Biochemist: What surface does this minibinder cover on the bacterial UPF0235 protein CR990_00020? Here are the sequences.

Target: MTGAANADWLEENAEGLVLRIYVQPRASRNAVAGVHDSRLKLRLAAPPVDGAANKMCLKYLAKLLKRPKSDLEIISGASSRNKRIFCRVPDAAARRAAVNGLLDLAGQGRAEHFSGP

Starting binder: HNHNMSKKEQIKFLIQMIILDIDSIIEGFKELKEIIKSPDFSLKKFKRRAKSIIDDIKDLIEDIIELINV

The predicted pose of the binder on its target:
Amino acid sequence: MTGAANADWLEENAEGLVLRIYVQPRASRNAVAGVHDSRLKLRLAAPPVDGAANKMCLKYLAKLLKRPKSDLEIISGASSRNKRIFCRVPDAAARRAAVNGLLDLAGQGRAEHFSGP
Amino acid sequence: HNHNMSKKEQIKFLIQMIILDIDSIIEGFKELKEIIKSPDFSLKKFKRRAKSIIDDIKDLIEDIIELINV
């Protein structure tokens, strides 16, 4: 049962997850800020230049997914706020846990109180 | 040079990157512990995860060097 997504911004397959992300740079802290235009919205504490925003985006997503950054890759939109990012999660149980975690974060975009800002 | 990063903003950005590098390293070691404890132990999986920790350490070093040079 692959590719059956309950969210427009999240797609599963046997190798992992494809995420559609909307990036808002120059934020005071990194945060998941809900869904914007059928994309998971991320506020990033990064300057609005592609290299810096891309690095922050991958590192922050890796933290949220509890996956090493090397399992993540920008597959399109490196020069755009609208990015498609692949996260390698070949283990089905780990993949289901990652999906559930992301869905919870997307539903709790206002609850951004992290002890480490 | 694109604007309009003050030195203070650059420092804040790099500190956040460093914190994320450290978080990733810690998470990597937690996962190595779980791989060793697993009845389905895989040396290939262990080595792949260990290599990713090395990559995170390299990122940490690069980010610290960049911070010093702001």

Structural biologist: Its two helices cover a target helix and nearby loops. The target offers a nonpolar patch at Ala46, Pro47, Ala52 and Met56, beside a positive stretch including Lys55, Lys59, Lys63 and Lys66. All structures and binding changes here are computed, not measured.

Biochemist: In the first trial, is the F13Y, R48Y variant predicted to bind worse than the start?

Structural biologist: No, better, and both substitutions are carried forward. On the binder's first helix, Tyr13 covers the nonpolar patch as Phe13 does. On its second, Arg48 pairs with target Asp71 but sits near target Arg67 and Arg88. Tyr48 hydrogen-bonds to Asp71 without that repulsion, which may help, though neither substitution is tested alone.

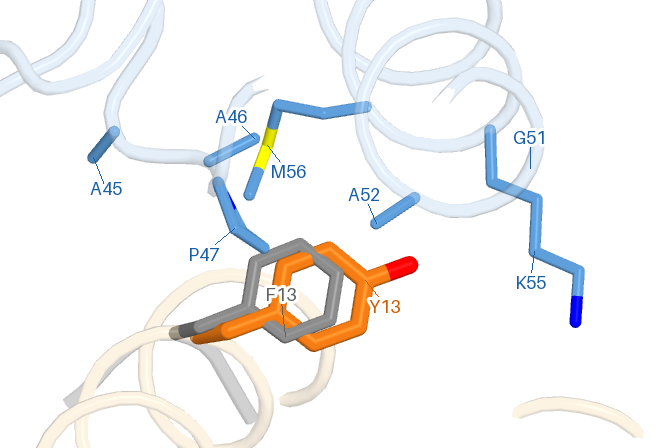
F13Y beside target Ala46, Pro47, Ala52 and Met56, with the old side chain gray, the new one orange and target residues blue. Only one of the repeated predictions is pictured each time, with dashes for its possible hydrogen bonds; the text follows the consensus of the predictions, so the two can differ.

Biochemist: Would N2L be a predicted upgrade?

Structural biologist: More of a wash, so it isn't kept. Neither asparagine nor leucine at this position in the binder's N-terminal loop makes steady contact with the target.

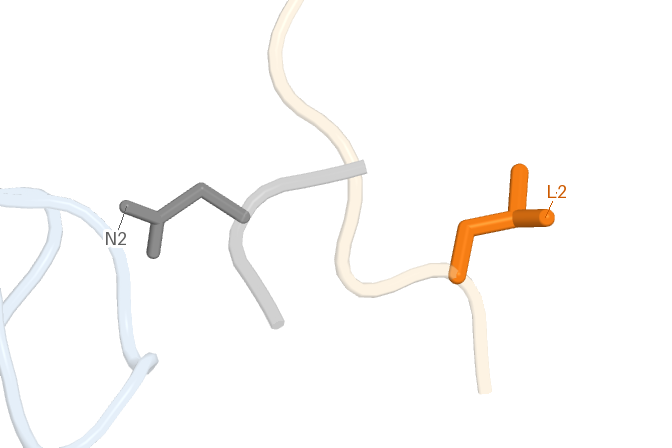
N2L, with the old binder laid onto the new pose and no target residue close enough to draw.

Biochemist: Tell me what D59W does to predicted affinity.

Structural biologist: It lowers it sharply. Asp59, on the binder's second helix, forms a salt bridge with target Lys59. Tryptophan instead lies against target Lys55, Lys59 and Lys69, and that packing presumably can't replace a negative charge among lysines.

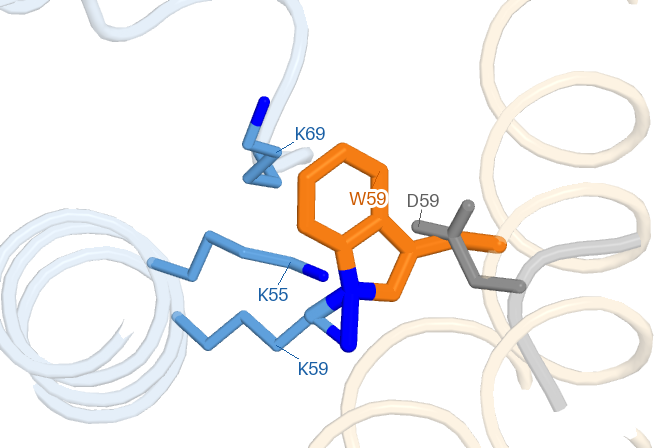
D59W with target Lys55, Lys59 and Lys69.

Biochemist: Does Q16G with Y48K gain or lose modelled affinity against the best design so far?

Structural biologist: It loses affinity. Gln16, on the binder's first helix, grazes target Asn30, Ala45 and Met56; glycine only brushes Met56 and tends to destabilize helices. Binder Lys48 gives up the hydrogen bond to target Asp71 and puts positive charge near target Arg88. Either substitution could be responsible.

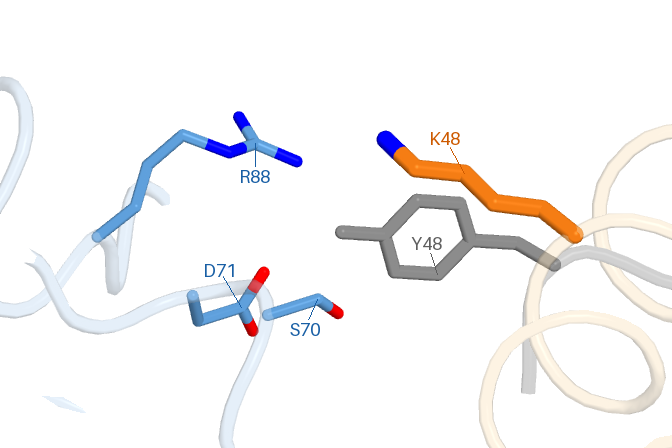
Y48K with target Ser70, Asp71 and Arg88.

Biochemist: Is M17L with L20H harmful or helpful?

Structural biologist: Very harmful, the predictions suggest. On the first helix, binder Met17 rests against target Lys55, Met56 and Lys59, and binder Leu20 against target Lys59, Tyr60 and Lys63. The variant can't be placed reliably, so its contacts are unknown. A branched leucine or a polar histidine may disrupt that packing.

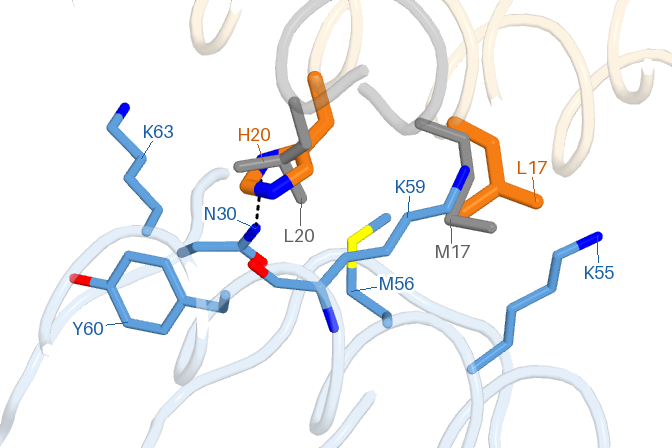
L20H and M17L near target Lys55, Met56, Lys59, Tyr60 and Lys63.

Biochemist: Is the D59P variant expected to bind worse than the best design so far?

Structural biologist: Yes, far worse, and its position on the target is uncertain. Proline removes the charge that pairs with target Lys59 and probably distorts the binder's second helix too.

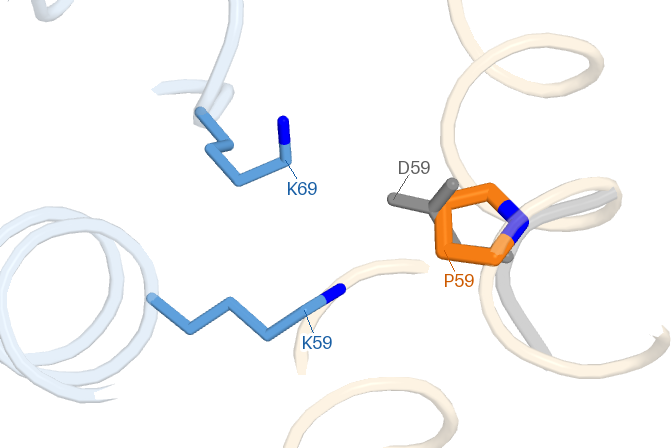
D59P laid onto the earlier design's pose, with target Lys59 and Lys69.

Biochemist: Suppose someone swapped in E31T. Would that upgrade binding?

Structural biologist: Yes, a predicted upgrade, and it joins the best design so far. Neither glutamate nor threonine at this first-helix position steadily touches the target. Binder Tyr48 gains a hydrogen bond to target Arg88, but the contacts don't explain how the substitution brings that about.

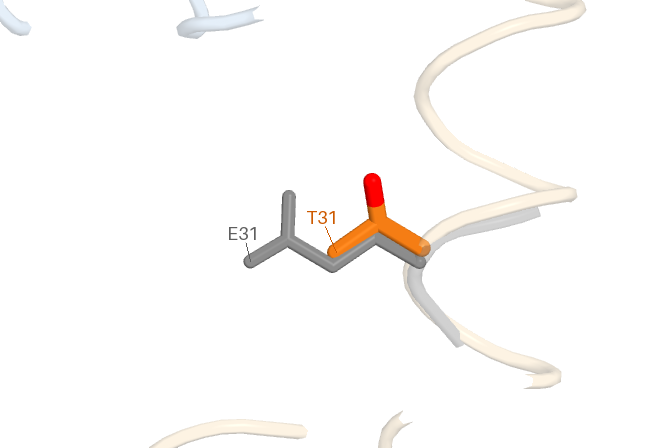
E31T, with no target residue close enough to draw.

Biochemist: What do E9K and D23N together do to affinity?

Structural biologist: They lower it in the prediction. The binder's first helix loses salt bridges from Glu9 to target Arg26 and from Asp23 to target Lys63. Lys9 now faces a like charge, Asn23 hardly reaches its partner, and binder Met5 leaves target Pro47. Poorer charge matching is a plausible cause, but I can't divide the blame.

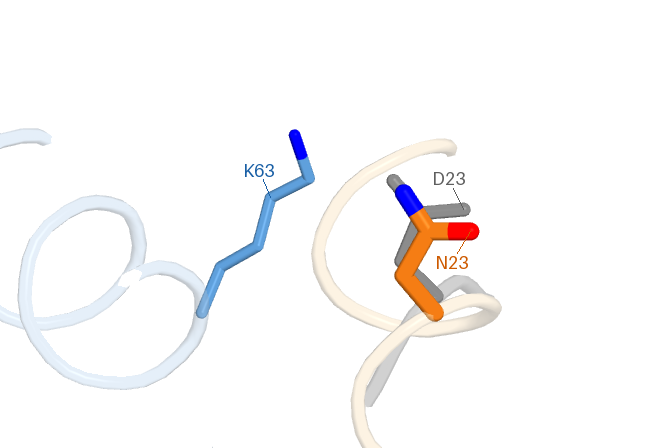
D23N with target Lys63.

Biochemist: Does the E27N variant gain or lose affinity?

Structural biologist: It's predicted to lose affinity. Glu27, on the binder's first helix, lies against target Lys66, while the shorter, neutral asparagine makes no lasting contact. Binder Tyr48 also loses its bond to target Arg88. Reach, charge or both may matter beside this lysine.

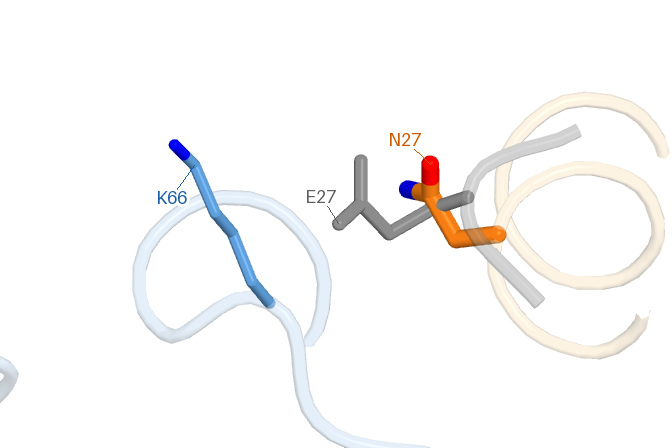
E27N with target Lys66.

Biochemist: Is Q16V with S24L harmful or helpful?

Structural biologist: Helpful, by the prediction, and both are carried forward. On the binder's first helix, Val16 settles against target Met56, which glutamine only grazes. Leu24 packs against target Lys59, Ala62 and Lys63, where serine has no steady contact. Lysine's long hydrocarbon stem suits a nonpolar partner, so either substitution may help by burying more surface. Elsewhere, binder Tyr48 adds a hydrogen bond to target Ser70, while binder Ser52 leaves target Pro68.

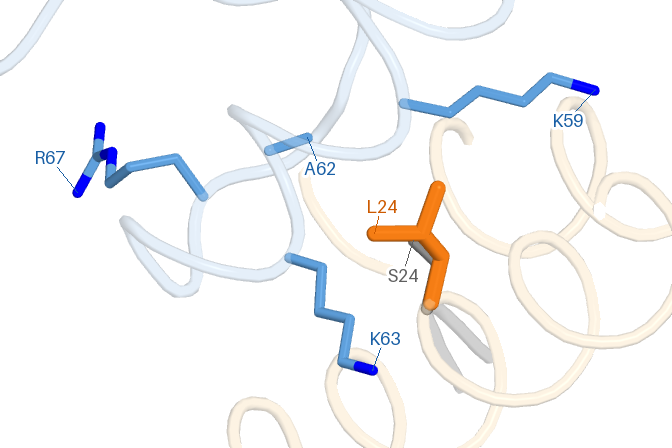
S24L with target Lys59, Ala62, Lys63 and Arg67.

Biochemist: Is Y13I worse at binding than the best design so far?

Structural biologist: No, they're computed to be comparable, and tyrosine stays. Binder Ile13 keeps target Ala46 and Pro47 but loses Ala52 and Met56, so a ring seems optional. Binder Asp59 also loses its salt bridge to target Lys59, while binder Asp63 gains one with target Lys55, perhaps compensating.

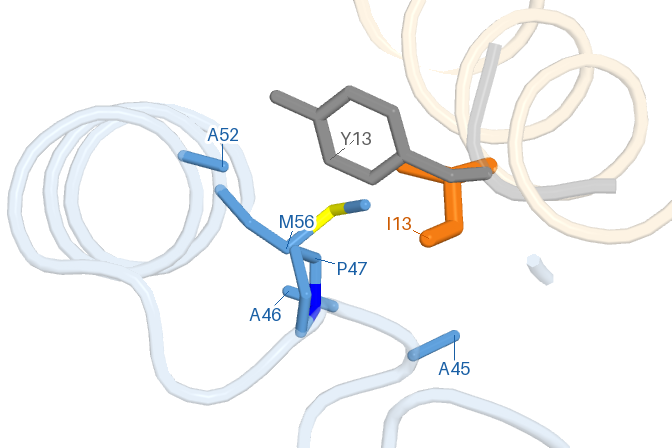
Y13I with target Ala46, Pro47, Ala52 and Met56.

Biochemist: Would swapping in Y13W and L20K be an upgrade?

Structural biologist: No, a large predicted downgrade, with no dependable binding arrangement. Tryptophan might crowd the patch that binder Tyr13 covers. Binder Leu20 packs on target Lys59 and Tyr60, and lysine would bring positive charge to an already positive surface. This trial can't separate those effects.

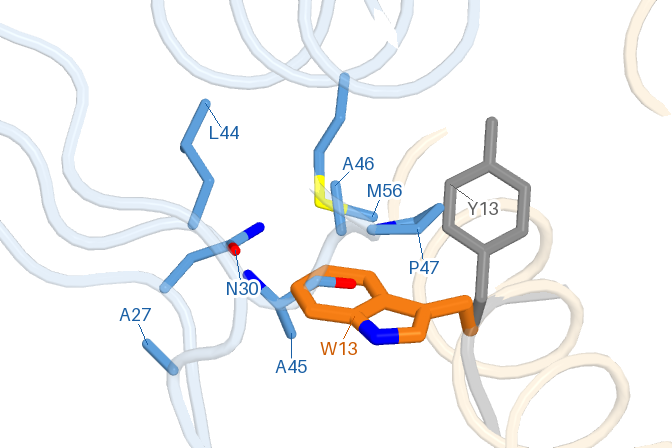
Y13W laid onto the earlier design's pose, near target Asn30, Ala46, Pro47 and Met56.

Biochemist: Tell me what M5A with Y48R does to affinity.

Structural biologist: It leaves predicted affinity about unchanged, and neither is kept. In the binder's N-terminal loop, Ala5 loses methionine's contact with target Pro47. Binder Arg48 loses tyrosine's hydrogen bonds to target Ser70, Asp71 and Arg88, and sits near Arg88's like charge. Binder Ser52 regains target Pro68, but the contacts don't really explain the tie. It cautions against crediting Tyr48 alone for the first trial.

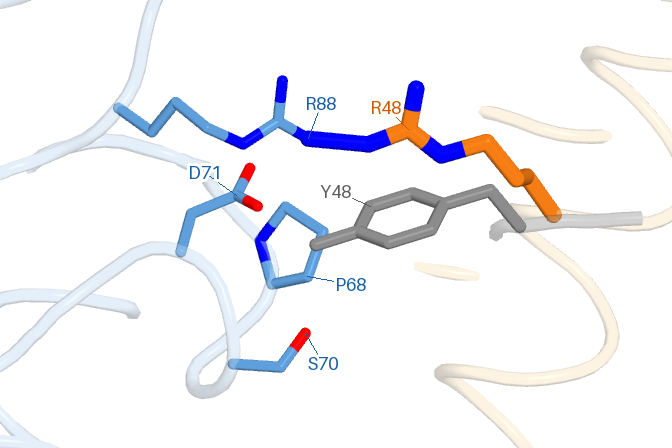
Y48R with target Pro68, Ser70, Asp71 and Arg88.

Biochemist: Does Y13H with L20R gain or lose affinity?

Structural biologist: It loses a great deal of predicted affinity, and the binder has no trustworthy placement. Histidine offers the target's nonpolar patch a smaller, more polar ring than binder Tyr13, and arginine replaces binder Leu20 with a positive charge near target Lys59 and Lys63. Either could be unfavorable.

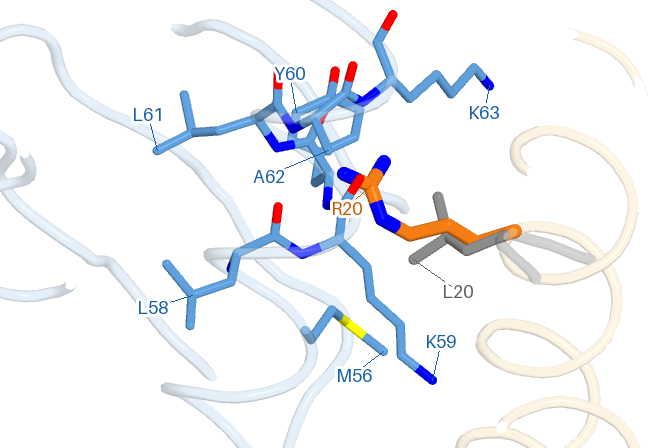
L20R laid onto the earlier design's pose, near target Met56, Lys59, Tyr60 and Lys63.

Biochemist: Is M5E with D59E harmful or helpful?

Structural biologist: Neither, according to the prediction, so the best design so far stands. Binder Glu5 loses contact with target Pro47. Binder Glu59 keeps the salt bridge to target Lys59, though not aspartate's additional one to target Lys69. Unlike tryptophan or proline, it preserves the negative charge, which may be why it's tolerated.

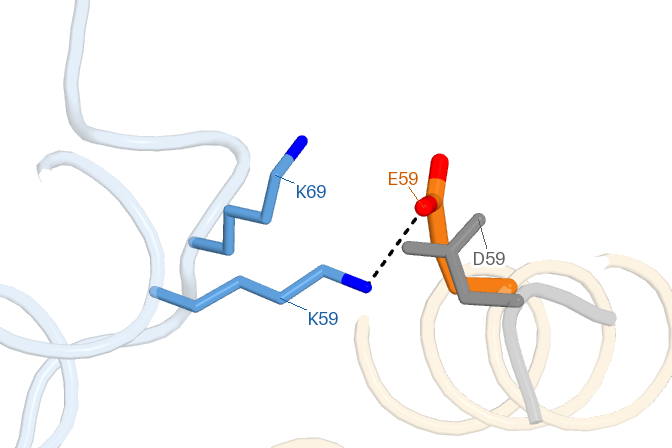
D59E with target Lys59 and Lys69.

Biochemist: Is the Y13H, D23N variant worse at binding than the best design so far?

Structural biologist: Yes, it's predicted to be worse. Binder His13 keeps target Ala46 and Pro47 and hydrogen-bonds to the backbone of target Ala45, but loses Ala52 and Met56. Binder Asn23 gives up the salt bridge and packing with target Lys63. Either could contribute. Since histidine still allows a defined complex here, L20R looks the likelier cause of the larger loss when those two are combined.

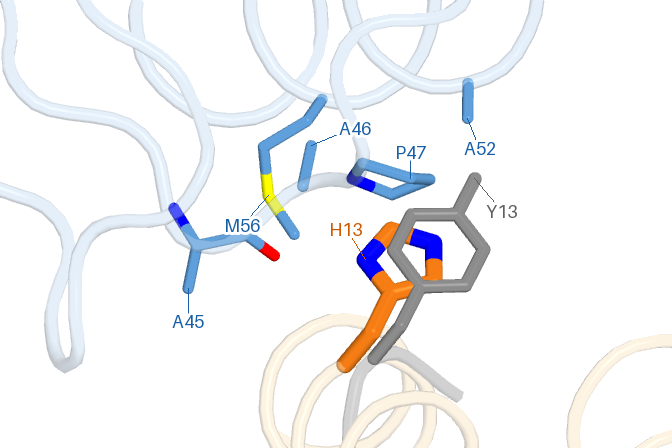
Y13H with target Ala45, Ala46, Pro47, Ala52 and Met56.

Biochemist: Which design comes out best overall?

Structural biologist: The one carrying F13Y, Q16V, S24L, E31T and R48Y. It's predicted to bind far better than the start, with a confidently modelled interface.

Final binder: HNHNMSKKEQIKYLIVMIILDIDLIIEGFKTLKEIIKSPDFSLKKFKYRAKSIIDDIKDLIEDIIELINV

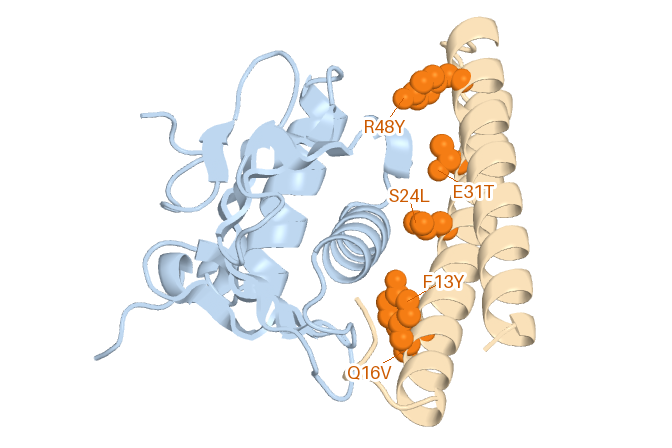
The final complex, with the target pale blue, the binder pale orange and side chains that differ from the start as orange spheres.

Biochemist: So what does this target want from a binder?

Structural biologist: The predictions favor a largely nonpolar first-helix face bordered by acidic residues. Binder Tyr13, or isoleucine, covers target Ala46 and Pro47, while binder Val16, Met17, Leu20 and Leu24 pack along the target helix from Lys55 to Lys63. Around them, binder Asp21, Asp63 and an acid at position 59 pair with target Lys59, binder Asp23 pairs with target Lys63, and binder Glu27 rests on target Lys66. Binder Tyr48 suits target Ser70, Asp71 and Arg88, though it appears replaceable. Binder Thr31 is favored for unclear reasons, and loop positions 2 and 5 look tolerant.

On the binder, the predictions argue against tryptophan or proline at 59 and asparagine at 27. They also disfavor polar or positive residues at 20 and losing the acid at 23, although those substitutions only appear alongside others.